A phenylalanine sits among a run of leucines on one helical face of the target, a putative nucleotidyltransferase substrate binding domain-containing protein from Meiothermus. The binder was a 64-residue minibinder with two helices. All structures here were computed, and each effect on binding came from calculation rather than experiment.

Target sequence: MARSALVWTPPLGLLGRIHWEDGRVNLKKGGIAAIVGLARVYALEAGSLARPTLERLRAATQARLLPPGEAEDLSEAFLFLSQLRLRHQLTALLRNQTLSNRVAQAALSPREQQMLRQVFLLIRRAQHNLAARFRLQA

Starting binder: MKKLSKKEIEELIKDLEDGVKEFIEALESGVFESEASKKAKKRYKKGVESILENLKKLKKALKK

Folding the sequences together gives this model.
Amino acid sequence: MARSALVWTPPLGLLGRIHWEDGRVNLKKGGIAAIVGLARVYALEAGSLARPTLERLRAATQARLLPPGEAEDLSEAFLFLSQLRLRHQLTALLRNQTLSNRVAQAALSPREQQMLRQVFLLIRRAQHNLAARFRLQA
Amino acid sequence: MKKLSKKEIEELIKDLEDGVKEFIEALESGVFESEASKKAKKRYKKGVESILENLKKLKKALKK
Repeated sequence: MARSALVWTPPLGLLGRIHWEDGRVNLKKGGIAAIVGLARVYALEAGSLARPTLERLRAATQARLLPPGEAEDLSEAFLFLSQLRLRHQLTALLRNQTLSNRVAQAALSPREQQMLRQVFLLIRRAQHNLAARFRLQA
Repeated sequence: MKKLSKKEIEELIKDLEDGVKEFIEALESGVFESEASKKAKKRYKKGVESILENLKKLKKALKK
């Protein structure tokens, strides 16, 4: 159950740089889905019936399972990834292309690439923290 | 590049509208207490409103 939140690790190499696959990165796998999975596990541990991801993270802080700072960071990461995905899907639609969860490196500004890297590093750290907590509770 | 049919475009618009709706629900479910997070919420809200405006324009273009 807790291990299912760790299935989608962020697309980072050993040096903490984004691992681009064919010049692209998936914003859902290892990104949005990873945060959704983390929030779901924390909400279950808190005994919360919340379904929205940000409410789940809030419930975890209220149960003192997740530091408020980490919850705020994960919440902002979720919103950043979600809006980035929607913005690029709109661009694809305007170009008569199908929608994708993958974004090209060339379509991102240097600032967006740096923010994306920091978001993935945050997710990896949060997955590590969850794994440590689960082992302590087991 | 091959063109998508009107029906295919309408289906993609619906998918994207559903994604926008989910984003708005997520945004409204969050707690934004710090000044930095309140500013971030305003930026995300403005960004998603822009996406909705573009979708409305595209839907009008398809009716012609």

The binder's helices began along the target's L79, F80, Q83, L86, L90 and L93. Their connecting loop lay near the target's E55 and R58, and the N-terminal tail reached the target's N96 and Q97. Below, edited positions are always the binder's, and the residues they contact are the target's.

## Variant 1

The edits were S to N at position 29 and S to R at position 34. These loop serines touched E55 and grazed E72, respectively. The variant was predicted to bind on par with the starting design, which remained the working design. N29 added a backbone hydrogen bond to R58, and R34 formed salt bridges with E72 and D73. Exposed charge pairs compete with water, perhaps explaining the lack of gain.

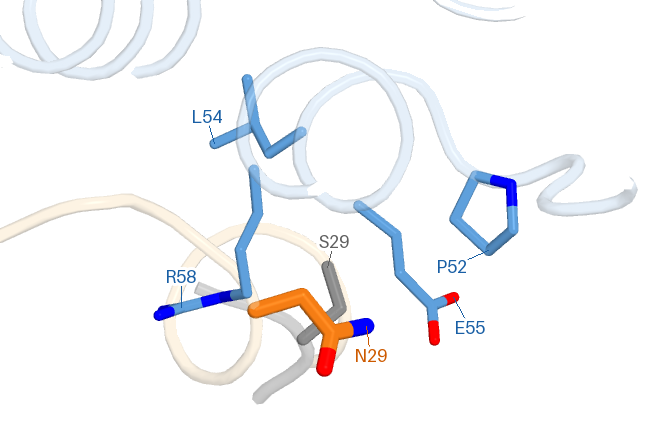
S to N at position 29 near L54, E55 and R58, with the old side chain gray, the new orange and target residues blue. Only one of the repeated predictions is pictured each time, with dashes for its possible hydrogen bonds; the description keeps to bonds found in a majority of the models.

## Variant 2

Next came K to N at position 2, which grazed N96, and F to V at position 32, which rested on L79. The pair appeared strongly detrimental to predicted binding. N2 still grazed N96, but V32 had no stable contact, and the binder's Y44 lost two hydrogen bonds. Valine was probably too short to replace the ring.

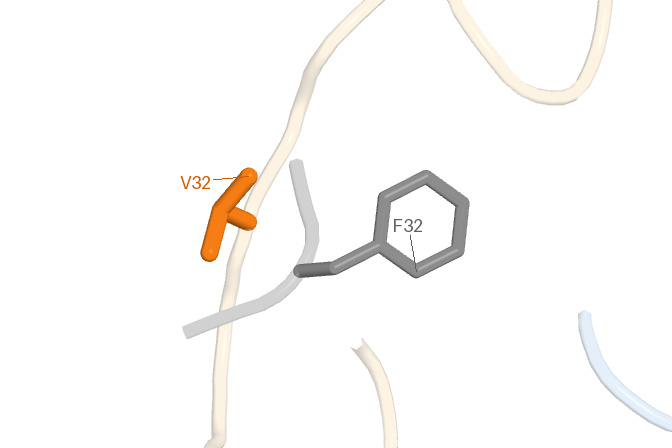
F to V at position 32, with the old binder overlaid on the new pose and no target residue near enough to draw.

## Variant 3

This combined L to I at position 4, against N96 and Q97, with I to L at position 13, which brushed L93. It looked like a worse binder than the working design in the model. Both positions kept their partners and I4 added T98, but the binder's Y44 lost hydrogen bonds to F80 and Q83. The local contacts did not explain the decline.

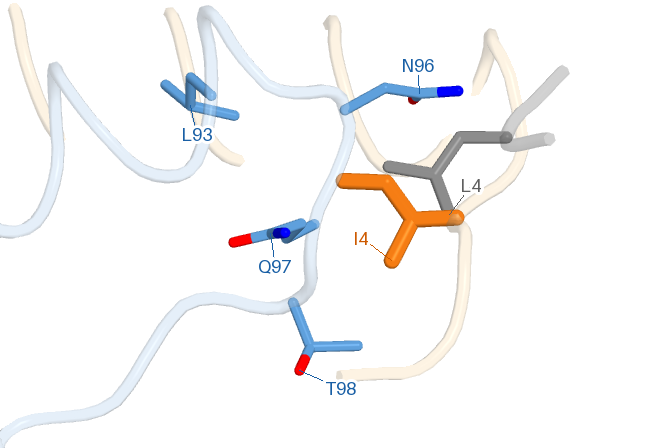
L to I at position 4, beside L93, N96, Q97 and T98.

## Variant 4

The edits were K to R at position 3, G to N at position 30, Y to F at position 44 and N to E at position 54. K3 had no stable partner, G30 grazed L54, and N54 touched L90. Y44 lay on L79, F80 and Q83 and made backbone-directed hydrogen bonds to E76 and F80.

The variant was predicted to bind more strongly, and it became the working design. F44 packed against E76, L79 and F80, N30 reached R58, R3 brushed N96, and E54 stayed on L90. The binder's L4 also gained hydrogen bonds to N96. A plain ring may suit the nonpolar L79 and F80, though no edit was isolated.

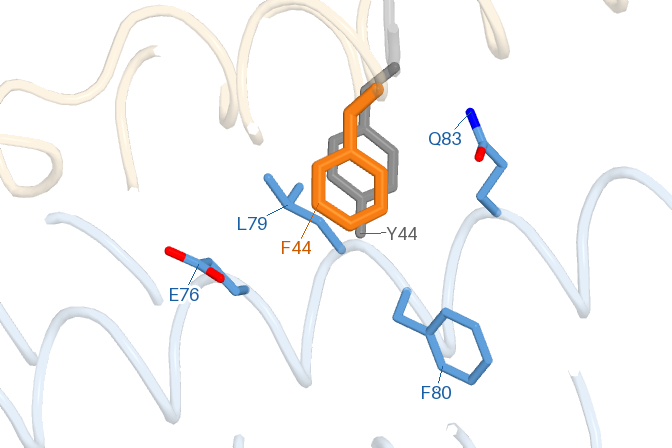
Y to F at position 44, beside E76, L79, F80 and Q83.

## Variant 5

Here S to L at position 29 accompanied S to D at position 37. S29 now touched L54 and hydrogen bonded to E55, while S37 lay against E72. The pair appeared very harmful to computed binding, and no reliable pose emerged. Leucine cannot make that side-chain hydrogen bond, and aspartate may have repelled E72.

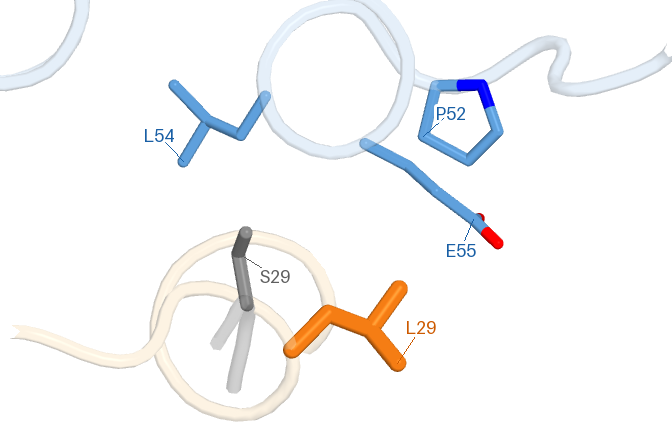
S to L at position 29, near P52, L54 and E55.

## Variant 6

This took R to N at position 3, F to S at position 23, F to H at position 32 and I to Y at position 51. R3 grazed N96; F23 covered L79, S82, Q83 and L86; F32 covered L54, S75, E76 and L79; and I51 touched L86 and R87. The variant looked like a far worse binder in the prediction, with no dependable placement. Altering three nonpolar contacts together may have been too disruptive.

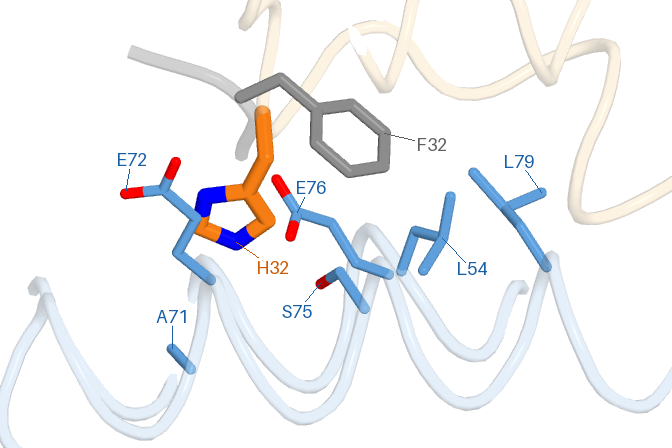
F to H at position 32, among L54, A71, E72, S75, E76 and L79.

## Variant 7

The edits were L to S at position 16, against L86 and L90, and N to D at position 30, against R58. This variant was expected to bind much more weakly, and its pose was uncertain. Aspartate should suit a neighboring arginine, so losing the leucine's hydrophobic packing seemed the likelier cause.

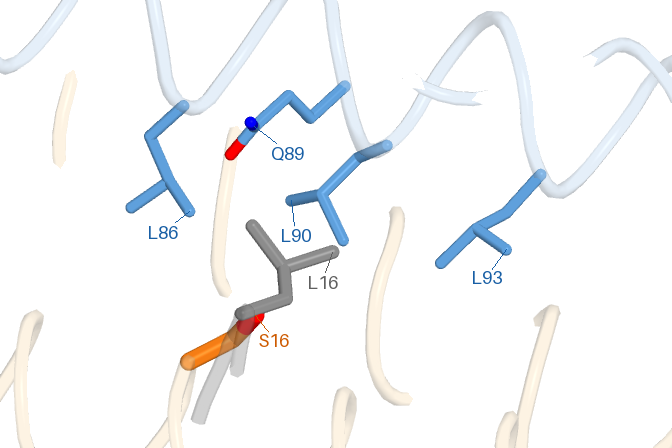
L to S at position 16, facing L86, Q89, L90 and L93.

## Variant 8

V to R at position 31, which touched R58 and A71, came with I to Y at position 51, which touched L86 and R87. Together they appeared to hurt predicted binding badly. R31 found no stable partner, possibly repelled by R58. Y51 added Q83 and L90, but the binder's L4 lost its backbone pairing with N96, so the ring may have displaced the binder.

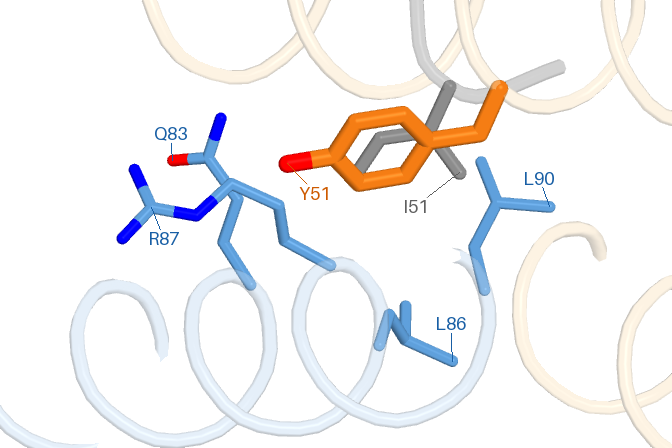
I to Y at position 51, beside Q83, L86, R87 and L90.

## Variant 9

The edits were I to Q at position 9, which brushed L93 and N96, and L to R at position 52, which had no stable contact. The variant looked like a better binder in the model, and both edits joined the working design. Neither position gained partners, but the binder's L4 and L16 reached L93, and its S37 hydrogen bonded to E76. Making largely noncontacting positions polar may have helped indirectly.

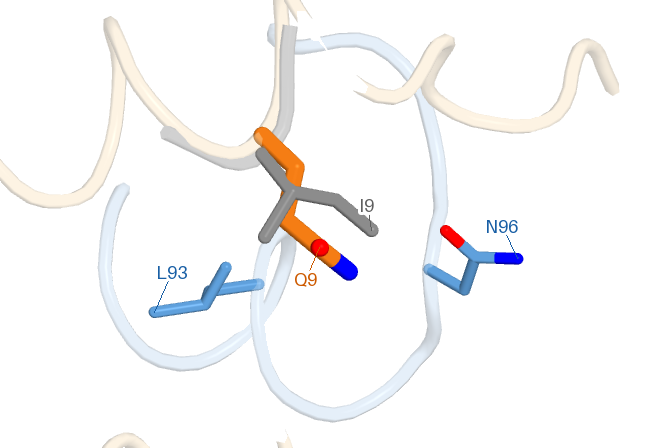
I to Q at position 9, near L93 and N96.

## Variant 10

This paired L to E at position 4 with F to Y at position 44. L4 touched L93, N96, Q97 and T98, pairing backbones with N96, while F44 covered E76, L79 and F80. Much weaker binding was predicted. E4 lost all stable contact, the binder's K2 left T98, and Y44 touched only L79 and Q83. A charge probably could not replace the leucine anchoring the tail.

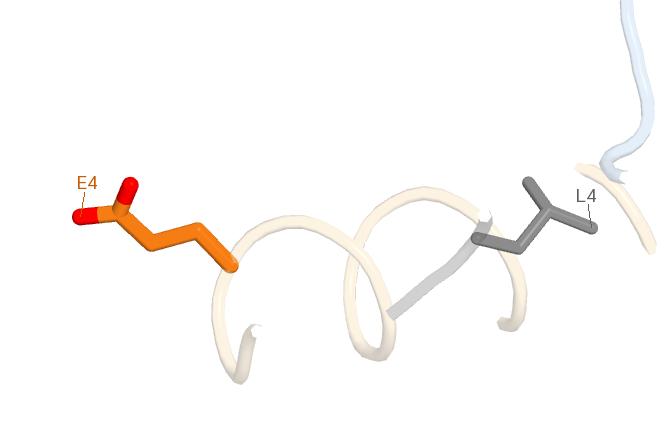
L to E at position 4, with the old binder overlaid on the new pose and no target residue within drawing range.

## Variant 11

The edits were Q to R at position 9, L to Y at position 27, I to V at position 51 and L to K at position 55. Q9 grazed L93 and N96, L27 grazed L79, I51 touched R87, and L55 touched L90. The set appeared severely detrimental to modelled binding and gave no trustworthy pose. Lysine against the nonpolar L90 was one plausible culprit.

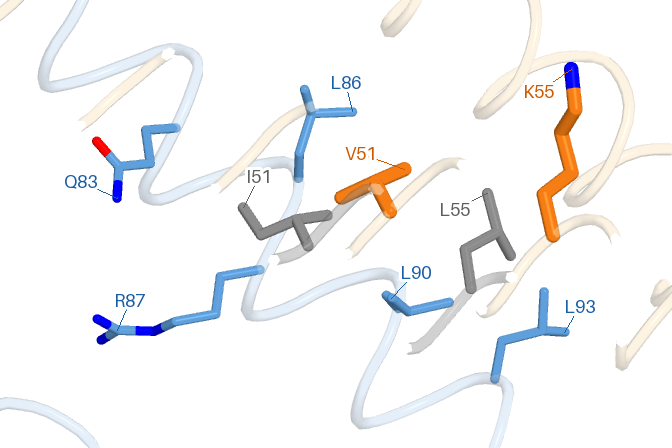
I to V at position 51 and L to K at position 55, near Q83, L86, R87, L90 and L93.

## Variant 12

A to I at position 40, against E76, came with L to F at position 62, against L93. The variant looked like a much poorer binder in the calculation and could not be placed reliably. Both edits added bulk where the surfaces already met, which may have caused crowding.

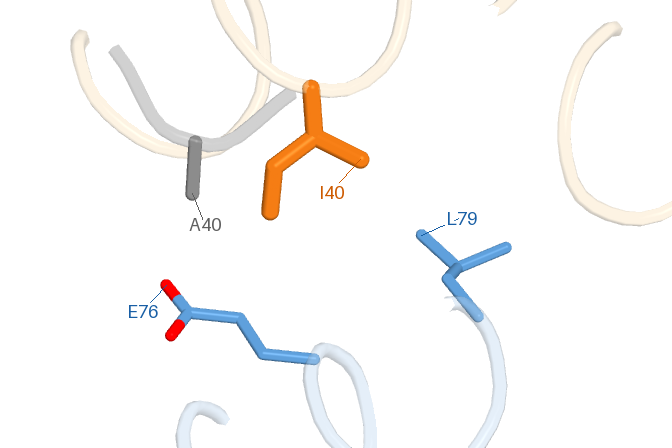
A to I at position 40, beside E76 and L79.

## Variant 13

The edits were R to K at position 3, which brushed N96, Q97 and T98, and S to V at position 29, which touched L54 and hydrogen bonded to E55. The variant was predicted to bind far more weakly, and its pose was unresolved. The starting binder had docked with K3, so suspicion fell on a second nonpolar replacement for S29.

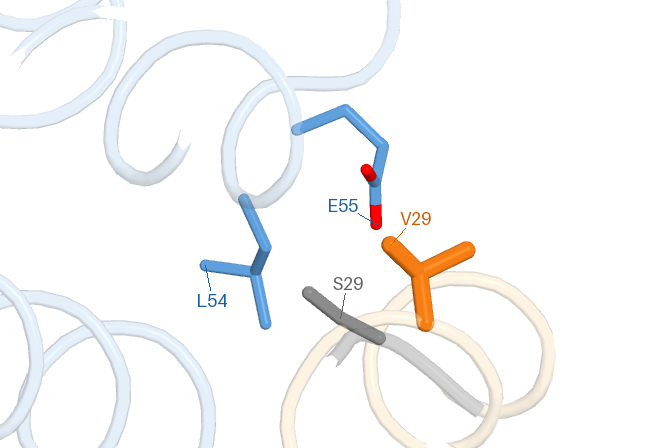
S to V at position 29 near L54 and E55, with the variant overlaid on the earlier design's pose.

## Variant 14

This combined V to F at position 20, which grazed L86, with F to K at position 44, which covered E76, L79 and F80. The pair appeared highly unfavorable for predicted binding, leaving no credible pose. Lysine probably replaced the ring's packing poorly, although F20 may also have clashed.

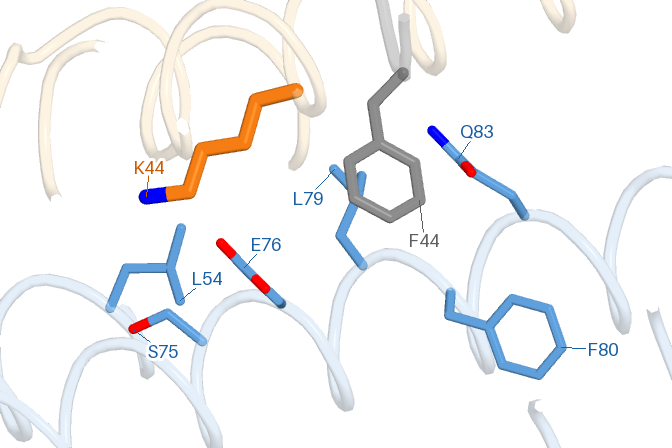
F to K at position 44, with L54, S75, E76, L79, F80 and Q83.

## Variant 15

The edits were K to H at position 2, S to K at position 29, V to E at position 31 and V to F at position 48. K2 paired backbones with T98, S29 met L54 and E55, V31 touched R58 and A71, and V48 grazed Q83 and L86.

In the model this looked like neither a better nor a worse binder, so the working design stood. H2 touched T98 without the hydrogen bond, while K29 and E31 merely brushed E55 and R58, respectively. F48 spread over L79, S82, Q83 and L86, perhaps offsetting those losses.

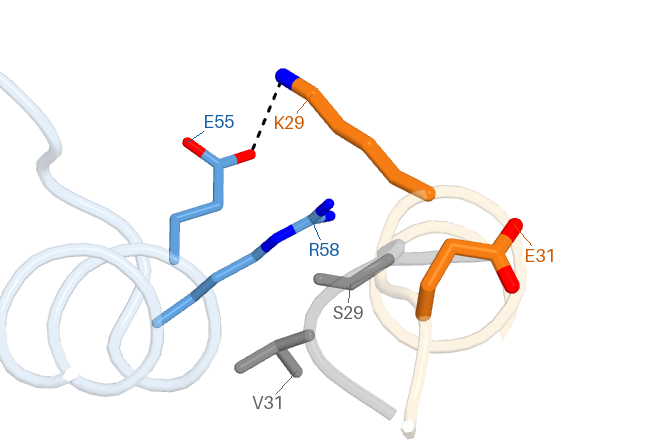
V to E at position 31 and S to K at position 29 near E55 and R58, with the old binder overlaid on the new pose.

## Variant 16

K to H at position 2, paired with T98, returned alongside V to P at position 31, against R58 and A71. This variant was predicted to bind more weakly than the working design. P31 met L54, E55 and R58, but H2 only grazed N96, and the binder's L4 left L93 and T98. A loosened tail may have outweighed the loop's new contacts.

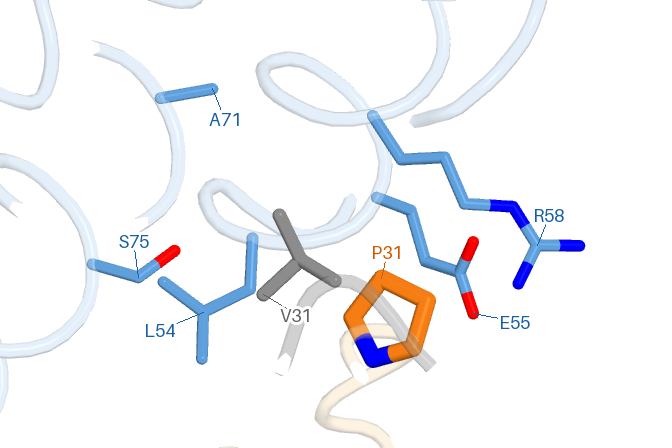
V to P at position 31, among L54, E55, R58, A71 and S75.

## Variant 17

The edits were S to R at position 37, which touched E72 and hydrogen bonded to E76, and E to N at position 54, which touched L90. They appeared very damaging to computed binding. R37 formed a salt bridge with E76 and touched L79, but the pose shifted, N54 moved to L93, and the binder's K2 left T98. Arginine may have been too long for this spot.

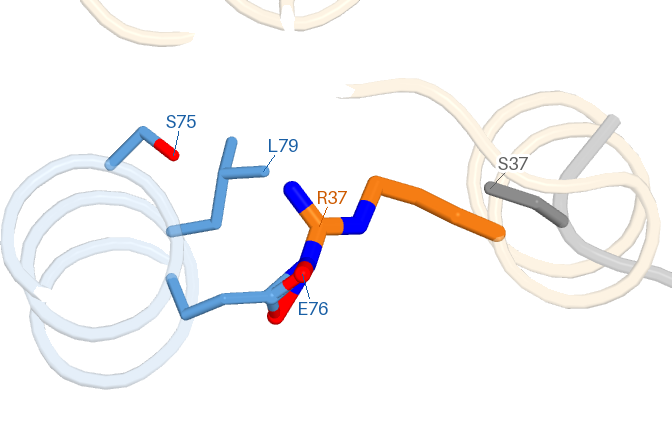
S to R at position 37 near S75, E76 and L79, with the old binder overlaid on the new pose.

## Variant 18

This took F to N at position 23, which covered L79, S82, Q83 and L86, and K to I at position 45, which had no stable contact. The variant looked like a better binder in the prediction and became the working design. N23 hydrogen bonded to Q83, while I45 stayed off the target. The binder's L27 gained L79, and its I51 gained Q83 and L86. The smaller amide may have let these neighbors settle closer, though it was never tested alone.

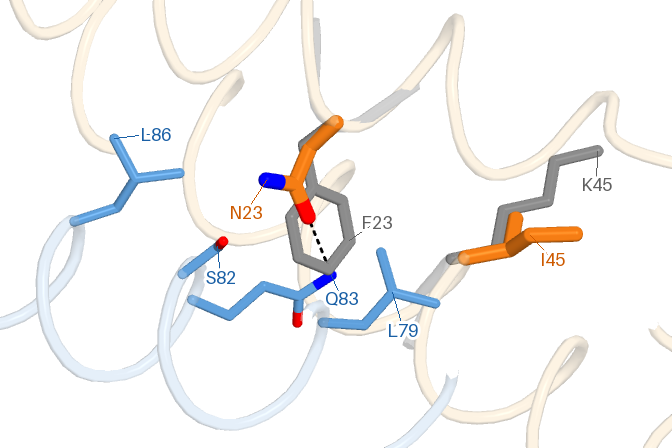
F to N at position 23 and K to I at position 45, near L79, S82, Q83 and L86.

## The resulting design

The best design overall carried the edits of variants 4, 9 and 18. It had a confidently modelled interface and was predicted to bind far better than the start.

Final binder: MKRLSKKEQEELIKDLEDGVKENIEALESNVFESEASKKAKKRFIKGVESIREELKKLKKALKK

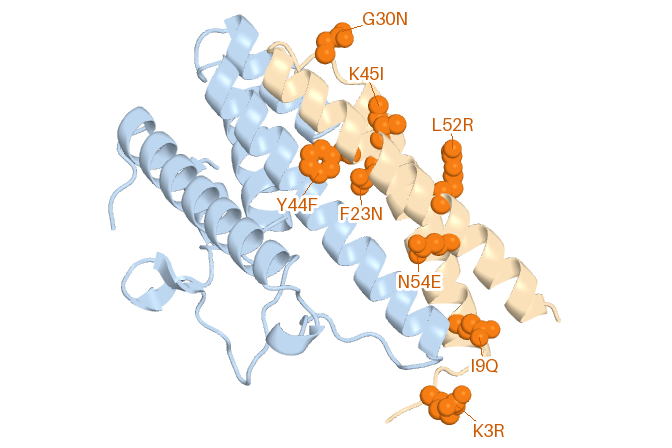
The final complex, with the target pale blue, the binder pale orange and side chains that differ from the start as orange spheres.

## What the target wants

Since edits always came in groups, preferences at single positions remained inferences. The predictions favored nonpolar cover for the target's leucines: binder L12, L16, I51, L55, L58 and L62 along the stretch from L86 to L94, and phenylalanines at binder positions 32 and 44 around the target's L79 and F80. In the binder's tail, they favored L4 and K2, pairing backbones with the target's N96 and T98.

At polar spots, the predictions favored compact hydrogen bonding side chains: binder N23 for the target's Q83, S29 for its E55, and S37 for its E76. They disfavored variants with nonpolar residues at binder position 29, added bulk at 37, 40 or 51, or charges replacing L4, F44 or L55. New salt bridges came with no predicted gain.